# Fitting a minibinder to a strand of PANL56

How does a small protein take hold of a surface that is part backbone, part grease and part charge? That is the problem posed by this site on our target, PANL56. A strand offers backbone hydrogen bonds, hydrophobic side chains lie along it, and nearby helices carry both acidic and basic groups.

The target sequence, which may be one domain of the protein, is: MSGTRPRPRTLPHTDKSMYKYSLRRDIFVLTIKLMELEYDPNKRDKTLTERGLDFARAVEVFAGHHFTLEDTREDYVESRYITVGTLDGRMIVMVWTPRGEARRIISMRKANDREQARYAHRLG

Our starting minibinder, 65 residues long, is: NMTLEEALKELERELKKHPFSEKNPEKVIEEWVKQAAVIQERFGPGELTITLRKDGSVKAKFEPQ

Folding the sequences together gives this model.
């Protein structure tokens, strides 16, 4: 495999915009924003079958500890983003693009050993 | 086949099994987010609000987007 090495740009902090909470002595309130997802259903099925990863569970990745980089590896027609997070305790790499209020999941895979070593401290 | 109201009541029962802990609030939140993802999968996007009171009551409300 050859090509231009990616030049990702890290967001300023771990994105926890999916939820917020307040805690007082007598009440705890948690609000979770469950965003709309889009994806190719055939690619969802193939990725689930071949890798055991379900695009539909991307909301769990976005709601947990994660970080996002803009994907500048090529001049894509639309902006693409790379999110590194976890699913069932496994570090995963997810590529997506905005579609209005929704996020279109393009791919989801396990992080390789190099990525796990590089990124573990960023996920806490 | 499950209605939203039934799903929210089931969620409330599940959340009572994992009471909030001030020592590890983020760990409890992660578990609760997993439970909430079931709502999104079945009923679409929106905002889920969970309220826990010191008397042990749990209320869940979902406002579709």
């Amino acid at each position: 495999m050859s090509g231009t090495r990616p030049r990702p740009r890290t967001l300023p902090h771990t994105d926890k915009s999916m939820y917020k909470y307040s805690l007082r002595r007598d009440i705890f309130v948690l609000t979770i924003k469950l965003m709309e997802l889009e994806y190719d259903p055939n690619k969802r099925d193939k990725t689930l079958t071949e890798r055991g990863l379900d695009f539909a569970r991307a909301v769990e990745v976005f709601a947990g500890h994660h970080f996002t980089l803009e994907d500048t590896r090529e001049d894509y027609v639309e902006s693409r983003y790379i999110t590194v997070g976890t699913l069932d305790g496994r570090m995963i790499v997810m590529v997506w693009t905005p579609r209005g209020e929704a996020r279109r999941i393009i791919s989801m895979r396990k992080a390789n050993d190099r990525e796990q070593a590089r990124y573990a401290h960023r996920l806490g | 086949n499950m209605t939203l109201e039934e799903a929210l009541k089931e969620l409330e029962r599940e959340l009572k099994k994992h009471p909030f802990s001030e020592k590890n609030p983020e760990k409890v939140i992660e578990e609760w987010v997993k439970q909430a993802a079931v709502i999104q999968e079945r009923f679409g996007p929106g905002e889920l609000t969970i309220t826990l009171r010191k008397d042990g009551s749990v209320k869940a409300k979902f406002e579709p987007q």

Every structure and outcome here comes from a model's prediction, and none from an experiment.

At the start, binder residues Leu48, Ile50 and Leu52 in the first strand, and Lys54 just beyond it, form backbone hydrogen bonds with the target's Ile32, Leu30, Phe28 and Asp26, respectively. The binder's second helix covers the adjoining side chains, and a loop rests against the target's Leu23. At each step we compare a substitution with the best design so far, which we call the reference.

## Asparagine in place of Lys34

We begin with asparagine in place of Lys34, in the binder's second helix, and predicted affinity is lower. The lysine only grazes the target's Glu60, yet without it the binder cannot be placed reliably. A positive charge may be useful near that acidic residue, but we have no trustworthy new contacts to check this against. We keep the lysine.

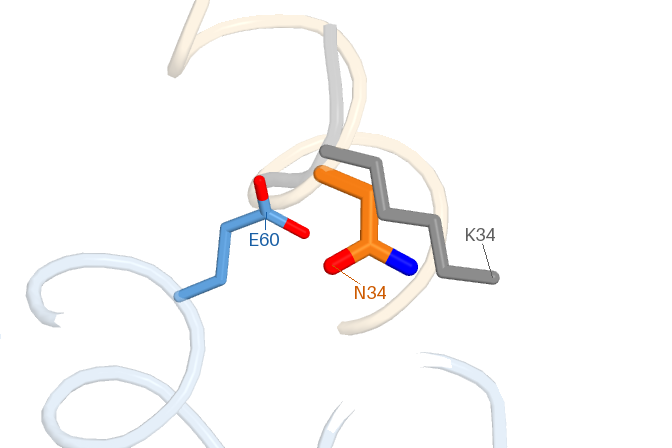
Asparagine in place of Lys34, laid onto the earlier design's pose near target Glu60, with the old side chain gray, the new one orange and the target blue. These views use one predicted model apiece and draw its polar contacts as dashes; some don't hold up in repeat predictions, and the text doesn't count them.

## Isoleucine in place of Pro45

Isoleucine in place of Pro45, in the loop before the binder's first strand, leaves predicted affinity about the same. The proline has no consistent target contact here. Isoleucine lies against the target's Glu36, and binder Gln40 gains a hydrogen bond to the backbone of target Leu34. Added contacts need not bring an advantage, and the reference stands.

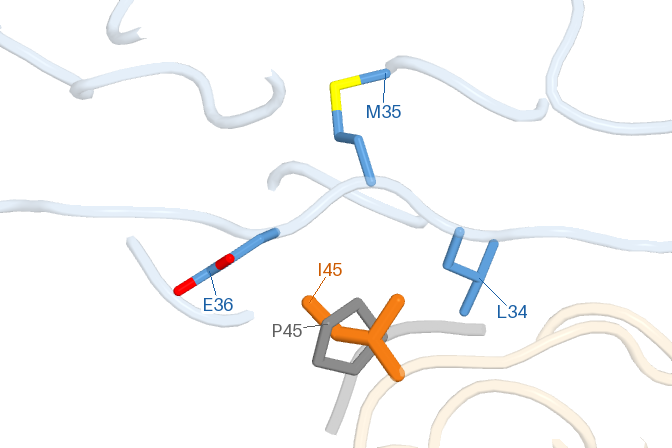
Isoleucine in place of Pro45, with target Leu34, Met35 and Glu36.

## Lysine in place of Ala37

With lysine in place of Ala37, we see a large predicted loss. This alanine, on the binder's second helix, sits against the target's Glu60, so an opposite charge might seem welcome. The variant, however, has no dependable pose. A reasonable inference is that the space is too tight for a long side chain. Alanine stays.

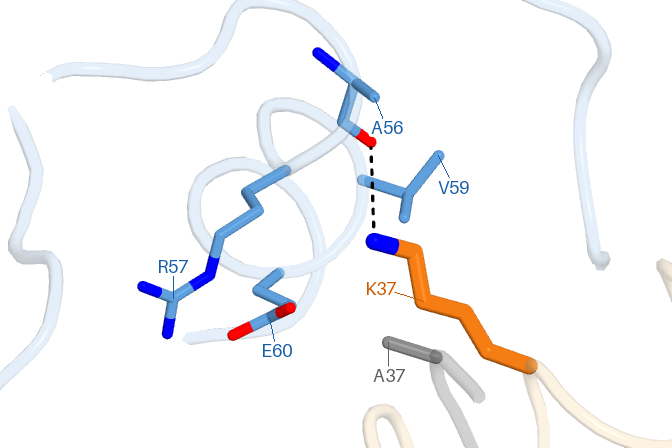
Lysine in place of Ala37, with target Ala56, Arg57, Val59 and Glu60.

## Methionine in place of Leu52

Methionine in place of Leu52, on the binder's first strand, comes out ahead in the prediction. The backbone hydrogen bond to target Phe28 survives, although leucine's packing against that residue is lost. Elsewhere, binder Leu48 now meets target Leu34, and binder Lys34 forms a salt bridge with target Asp88 while approaching the like-charged target Arg57. Perhaps the flexible methionine lets the whole binder settle differently. We carry it forward.

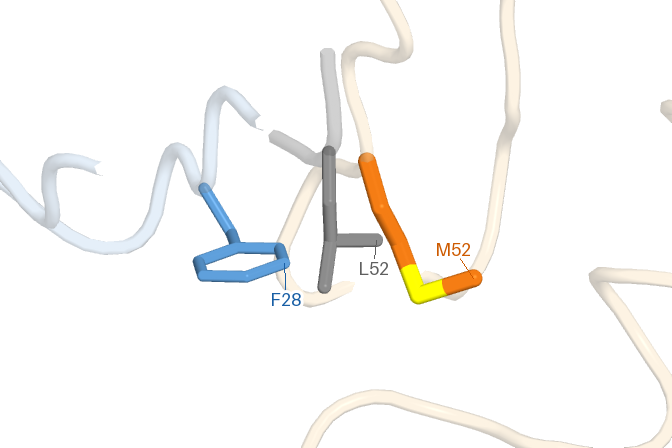
Methionine in place of Leu52, beside target Phe28.

## Isoleucine in place of Val33

Predicted affinity is higher with isoleucine in place of Val33, in the binder's second helix. Valine already touches the target's Ile32, Glu60 and Ala63. Isoleucine keeps these and reaches target Tyr19 as well, though binder Leu48 loses its contact with target Leu34. The extra carbon plausibly fills spare hydrophobic space beside the aromatic ring. Ile33 joins Met52 in the reference.

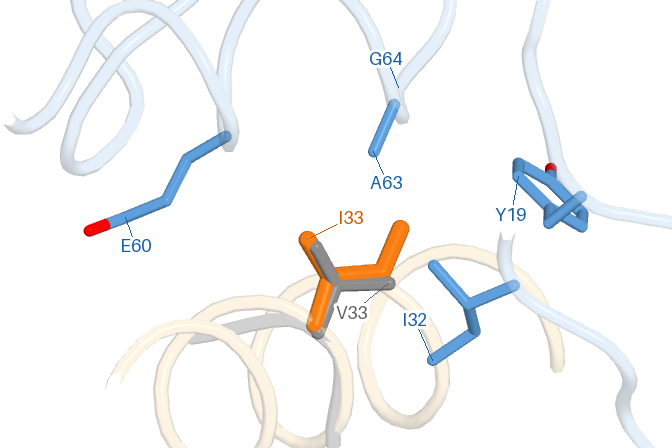
Isoleucine in place of Val33, among target Tyr19, Ile32, Glu60, Ala63 and Gly64.

## Arginine in place of Glu41

Arginine in place of Glu41, late in the same helix, gives a predicted gain. The glutamate forms a salt bridge with target Arg44 in the starting design, but hardly reaches it in the current reference. The new arginine puts a positive charge near that same positive residue, which would ordinarily be unfavorable. The contacts do not explain this result. Arg41 enters the reference.

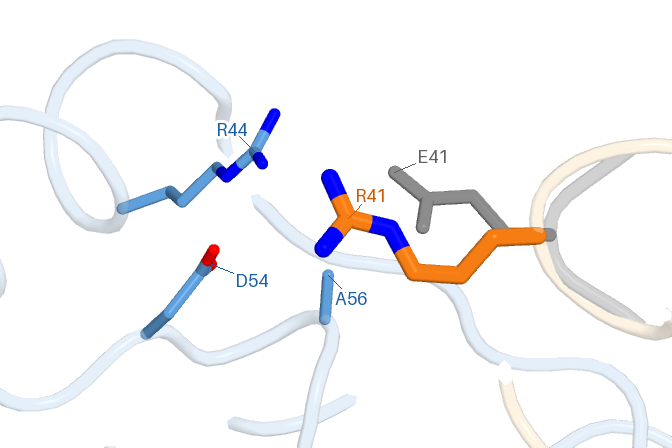
Arginine in place of Glu41, with target Arg44, Asp54 and Ala56.

## Valine in place of Ala60

Valine in place of Ala60, on the binder's second strand, comes out far behind in the prediction. Neither residue holds a contact with the target, yet the interface shifts. Binder Ile33, Gln40 and Pro45 lose packing against target Glu60, Val59 and Met35, respectively, while binder Ala36 and Arg53 gain it against target Ile32 and Ile27. The added bulk may disturb the binder's own fold, and we retain alanine.

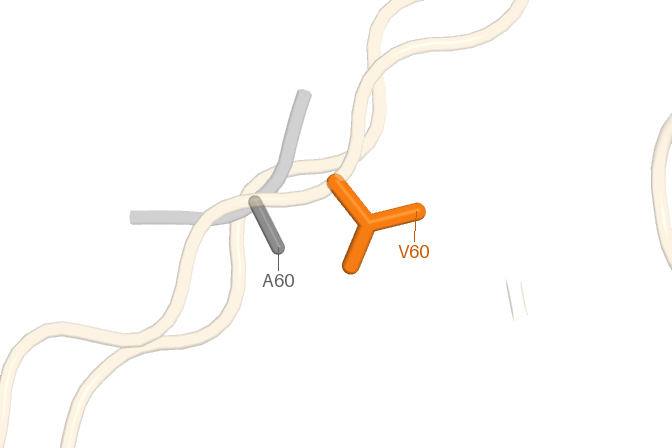
Valine in place of Ala60, with no target residue near enough to draw.

## Glutamine in place of Arg42

The prediction hardly moves with glutamine in place of Arg42. This position in the binder's second helix makes no lasting contact with the target before or after, so its charge appears to matter little. The reference keeps arginine.

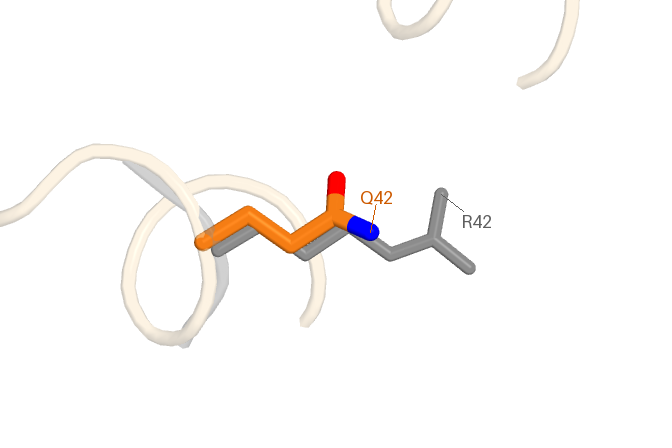
Glutamine in place of Arg42, with no target residue in drawing range.

## Glutamine in place of Asn1

Glutamine in place of Asn1 comes out level in the prediction. We are exchanging one amide for a slightly longer one at the binder's amino terminus, and neither engages the target. The substitution is not carried forward.

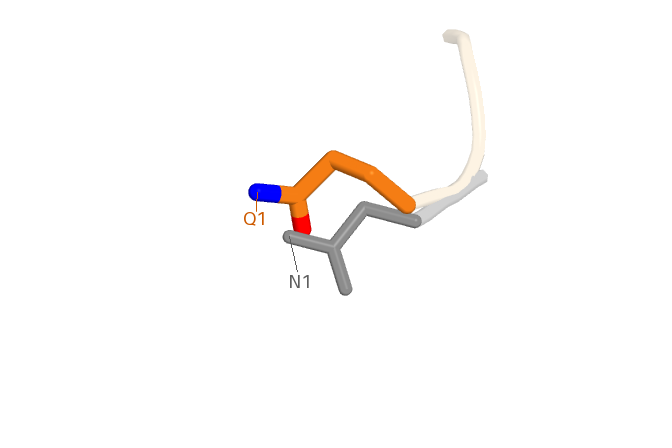
Glutamine in place of Asn1, with no target residue close enough to show.

## Isoleucine in place of Ala36

Predicted affinity is much lower with isoleucine in place of Ala36, in the binder's second helix. Alanine just brushes the target's Ile32 and Leu34, whereas isoleucine packs against both. Other contacts appear too, including a hydrogen bond from binder Glu26 to target Tyr21. But binder Lys34 loses its contacts with target Glu60 and Asp88. The larger side chain may be wedging the helix out of position. We stay with alanine.

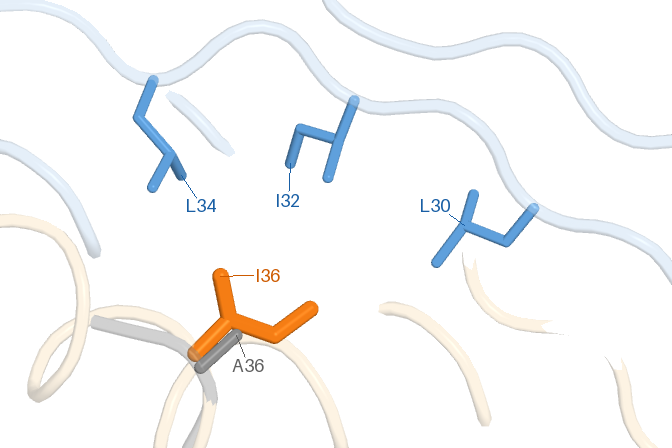
Isoleucine in place of Ala36, with target Leu30, Ile32 and Leu34.

## Methionine in place of Ala36

Methionine in place of Ala36 brings a large predicted loss. It too presses against target Ile32 and Leu34, and binder Met52 and Arg53 gain packing along the target strand. Meanwhile, binder Lys34 and Gln40 part from target Glu60 and Val59. Since both a branched and a flexible side chain fare badly, size is the likelier trouble than shape. Ala36 remains.

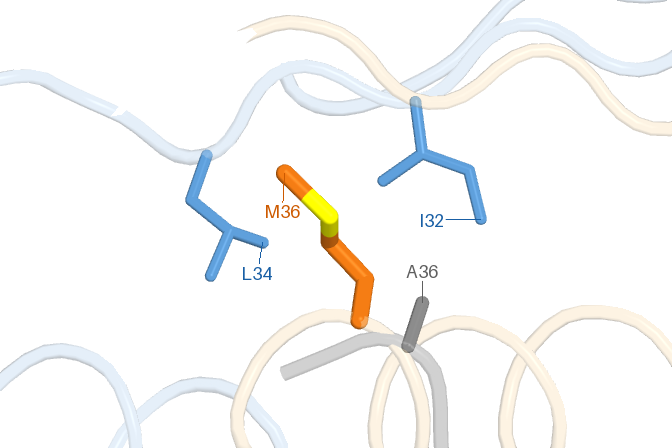
Methionine in place of Ala36 near target Ile32 and Leu34, with the old binder laid onto the new pose.

## Methionine in place of Phe20

With methionine in place of Phe20, in a binder loop, predicted affinity is essentially unchanged. The ring touches the target's Leu23 and Phe28, while methionine keeps only the latter contact. A flexible hydrophobic group seems adequate here, but it offers no advantage, so phenylalanine stays.

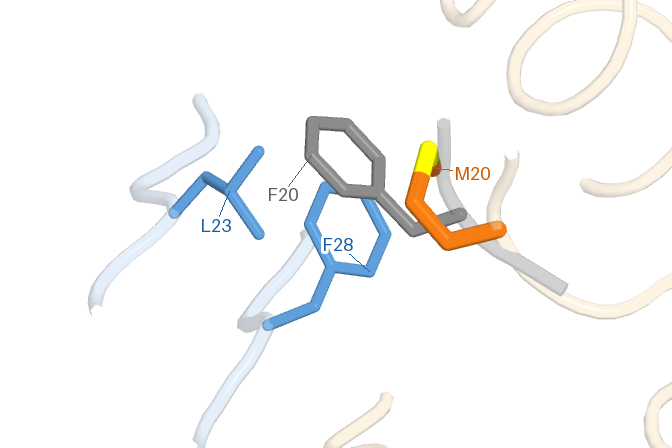
Methionine in place of Phe20, beside target Leu23 and Phe28.

## Valine in place of Ala37

Valine in place of Ala37 lowers predicted affinity sharply. It keeps alanine's contact with target Glu60 and adds target Val59, but binder Lys34 no longer rests on that glutamate. Taken with the lysine result, this suggests that the binder's helix passes too close to the target to accept even modest extra bulk. We keep alanine.

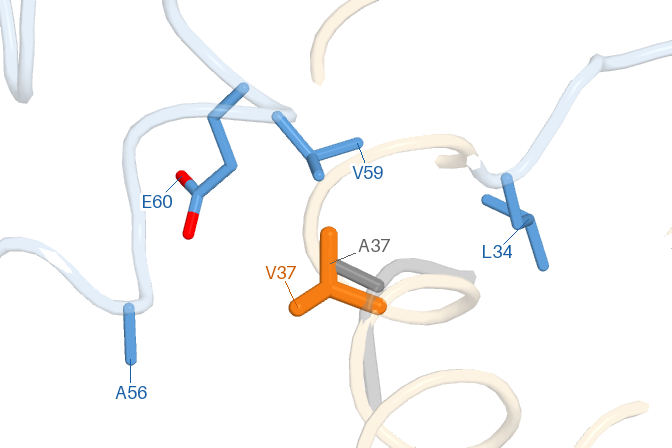
Valine in place of Ala37, with target Leu34, Ala56, Val59 and Glu60.

## Phenylalanine in place of Glu22

Putting phenylalanine in place of Glu22, in a binder loop, produces a large predicted loss. Glutamate leans on target Leu23 alone, while the ring also reaches target Asp26, Ile27 and Phe28. Further packing appears elsewhere, but binder Ile33 loses target Glu60, and binder Lys34 loses its salt bridge to target Asp88. Making room for the ring may cost the helix its seating. The reference is unchanged.

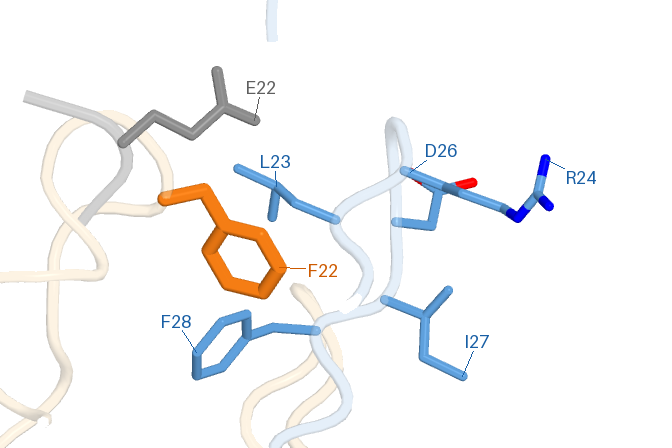
Phenylalanine in place of Glu22 near target Leu23, Arg24, Asp26, Ile27 and Phe28, with the old binder laid onto the new pose.

## Phenylalanine in place of Met52

Phenylalanine in place of Met52 falls far behind in the prediction. It preserves the strand's hydrogen bond to target Phe28 and adds packing against that residue, yet binder Ile33 and Lys34 both lose touch with target Glu60. Recall that leucine also packs here and also trails methionine. The position may suit a slender, adaptable side chain, and methionine stays.

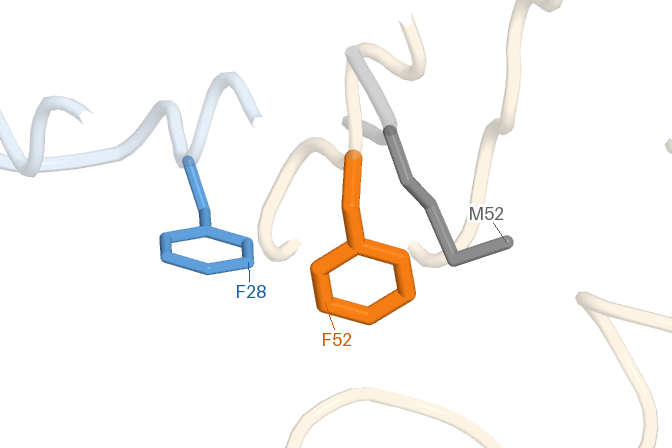
Phenylalanine in place of Met52, beside target Phe28.

## Asparagine in place of Pro45

For asparagine in place of Pro45, predicted affinity is much lower. In the current reference, this loop proline lies against target Met35 and Glu36, whereas asparagine only skims the glutamate. The salt bridge from binder Lys34 to target Asp88 also disappears. Isoleucine is tolerated here, albeit in an earlier reference, so nonpolar surface may matter more than the proline ring itself. We retain proline.

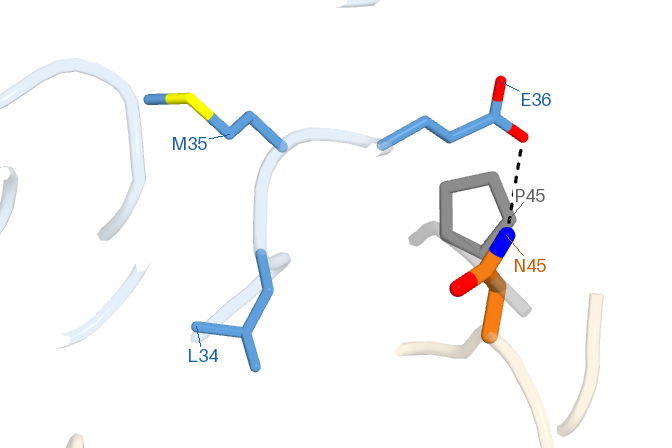
Asparagine in place of Pro45, with target Leu34, Met35 and Glu36.

## Asparagine in place of Arg53

Asparagine in place of Arg53 makes no appreciable difference to predicted affinity. Although this position lies on the binder's pairing strand, either side chain makes only glancing contact with target Asp26 and Ile27. Length and charge seem unimportant in this exchange, and arginine remains.

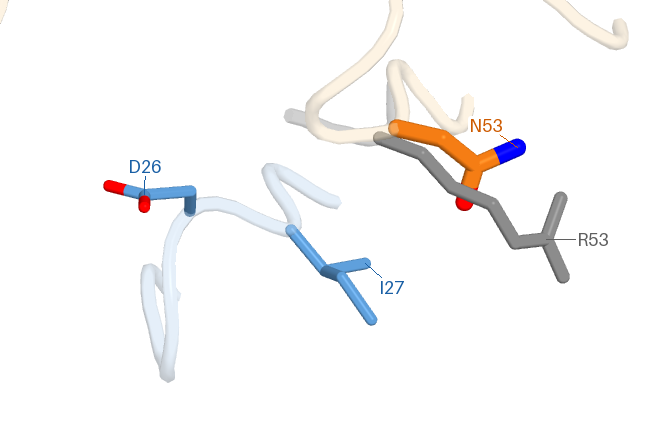
Asparagine in place of Arg53, near target Asp26 and Ile27.

## Serine in place of Asp55

Serine in place of Asp55, in the loop after the binder's first strand, gives a large predicted loss. Neither side chain steadily engages the target, so direct contacts offer no explanation. Farther off, binder Ile33 loses target Glu60 and binder Lys34 loses target Asp88. Aspartate often stabilizes turns, and it may do so here. It stays in the reference.

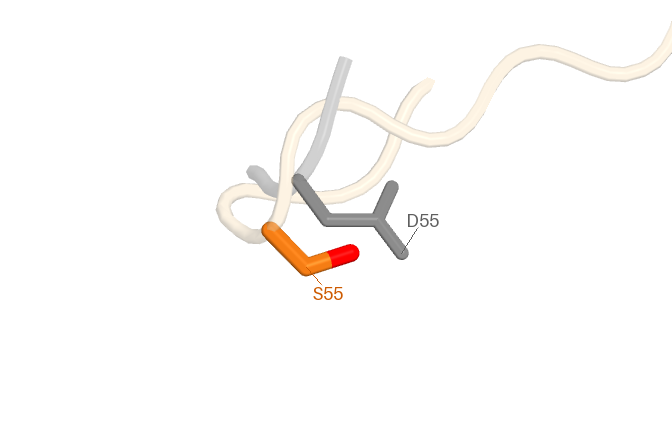
Serine in place of Asp55, with no target residue near enough to appear.

## The resulting design and what the target asks for

The best design overall carries isoleucine in place of Val33, arginine in place of Glu41 and methionine in place of Leu52. It comes out far ahead of the start in the prediction, and its interface is modelled with confidence.

Its sequence is: NMTLEEALKELERELKKHPFSEKNPEKVIEEWIKQAAVIQRRFGPGELTITMRKDGSVKAKFEPQ

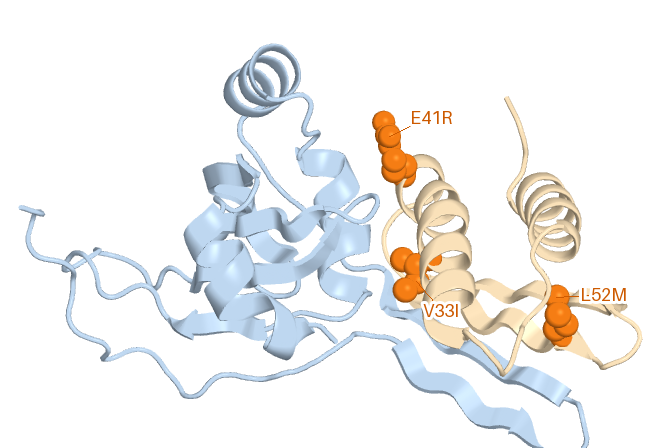
The whole final complex, with the target pale blue, the binder pale orange and the side chains that differ from the start as orange spheres.

The predictions favor a binder that pairs with the target's strand. Binder Gly46, Leu48, Ile50, Met52 and Lys54 make backbone hydrogen bonds with target Leu34, Ile32, Leu30, Phe28 and Asp26, respectively. At binder position 52, flexible methionine is preferred to leucine or phenylalanine.

They also favor a helix with bulk in particular places. Binder Ile29, Trp32 and Ile33 cover the hydrophobic surface around target Tyr19, Phe28, Leu30 and Ile32, while binder positions 36 and 37 do best as small alanines. Binder Lys34 supplies a positive partner for target Asp88, and binder Gln40 a hydrogen bond to the backbone of target Met35. Arginine is preferred to glutamate at binder position 41, for reasons that remain unclear. In the binder's loops, nonpolar side chains suit positions 20 and 45.

On the binder, the predictions argue against enlarging Ala36 or Ala37, putting phenylalanine at 22 or 52, and putting asparagine at 34 or 45. They also favor keeping Asp55 and Ala60, which may support the fold from outside the interface. Above all, they favor a fit that keeps strand and helix seated together over one that merely adds local contacts.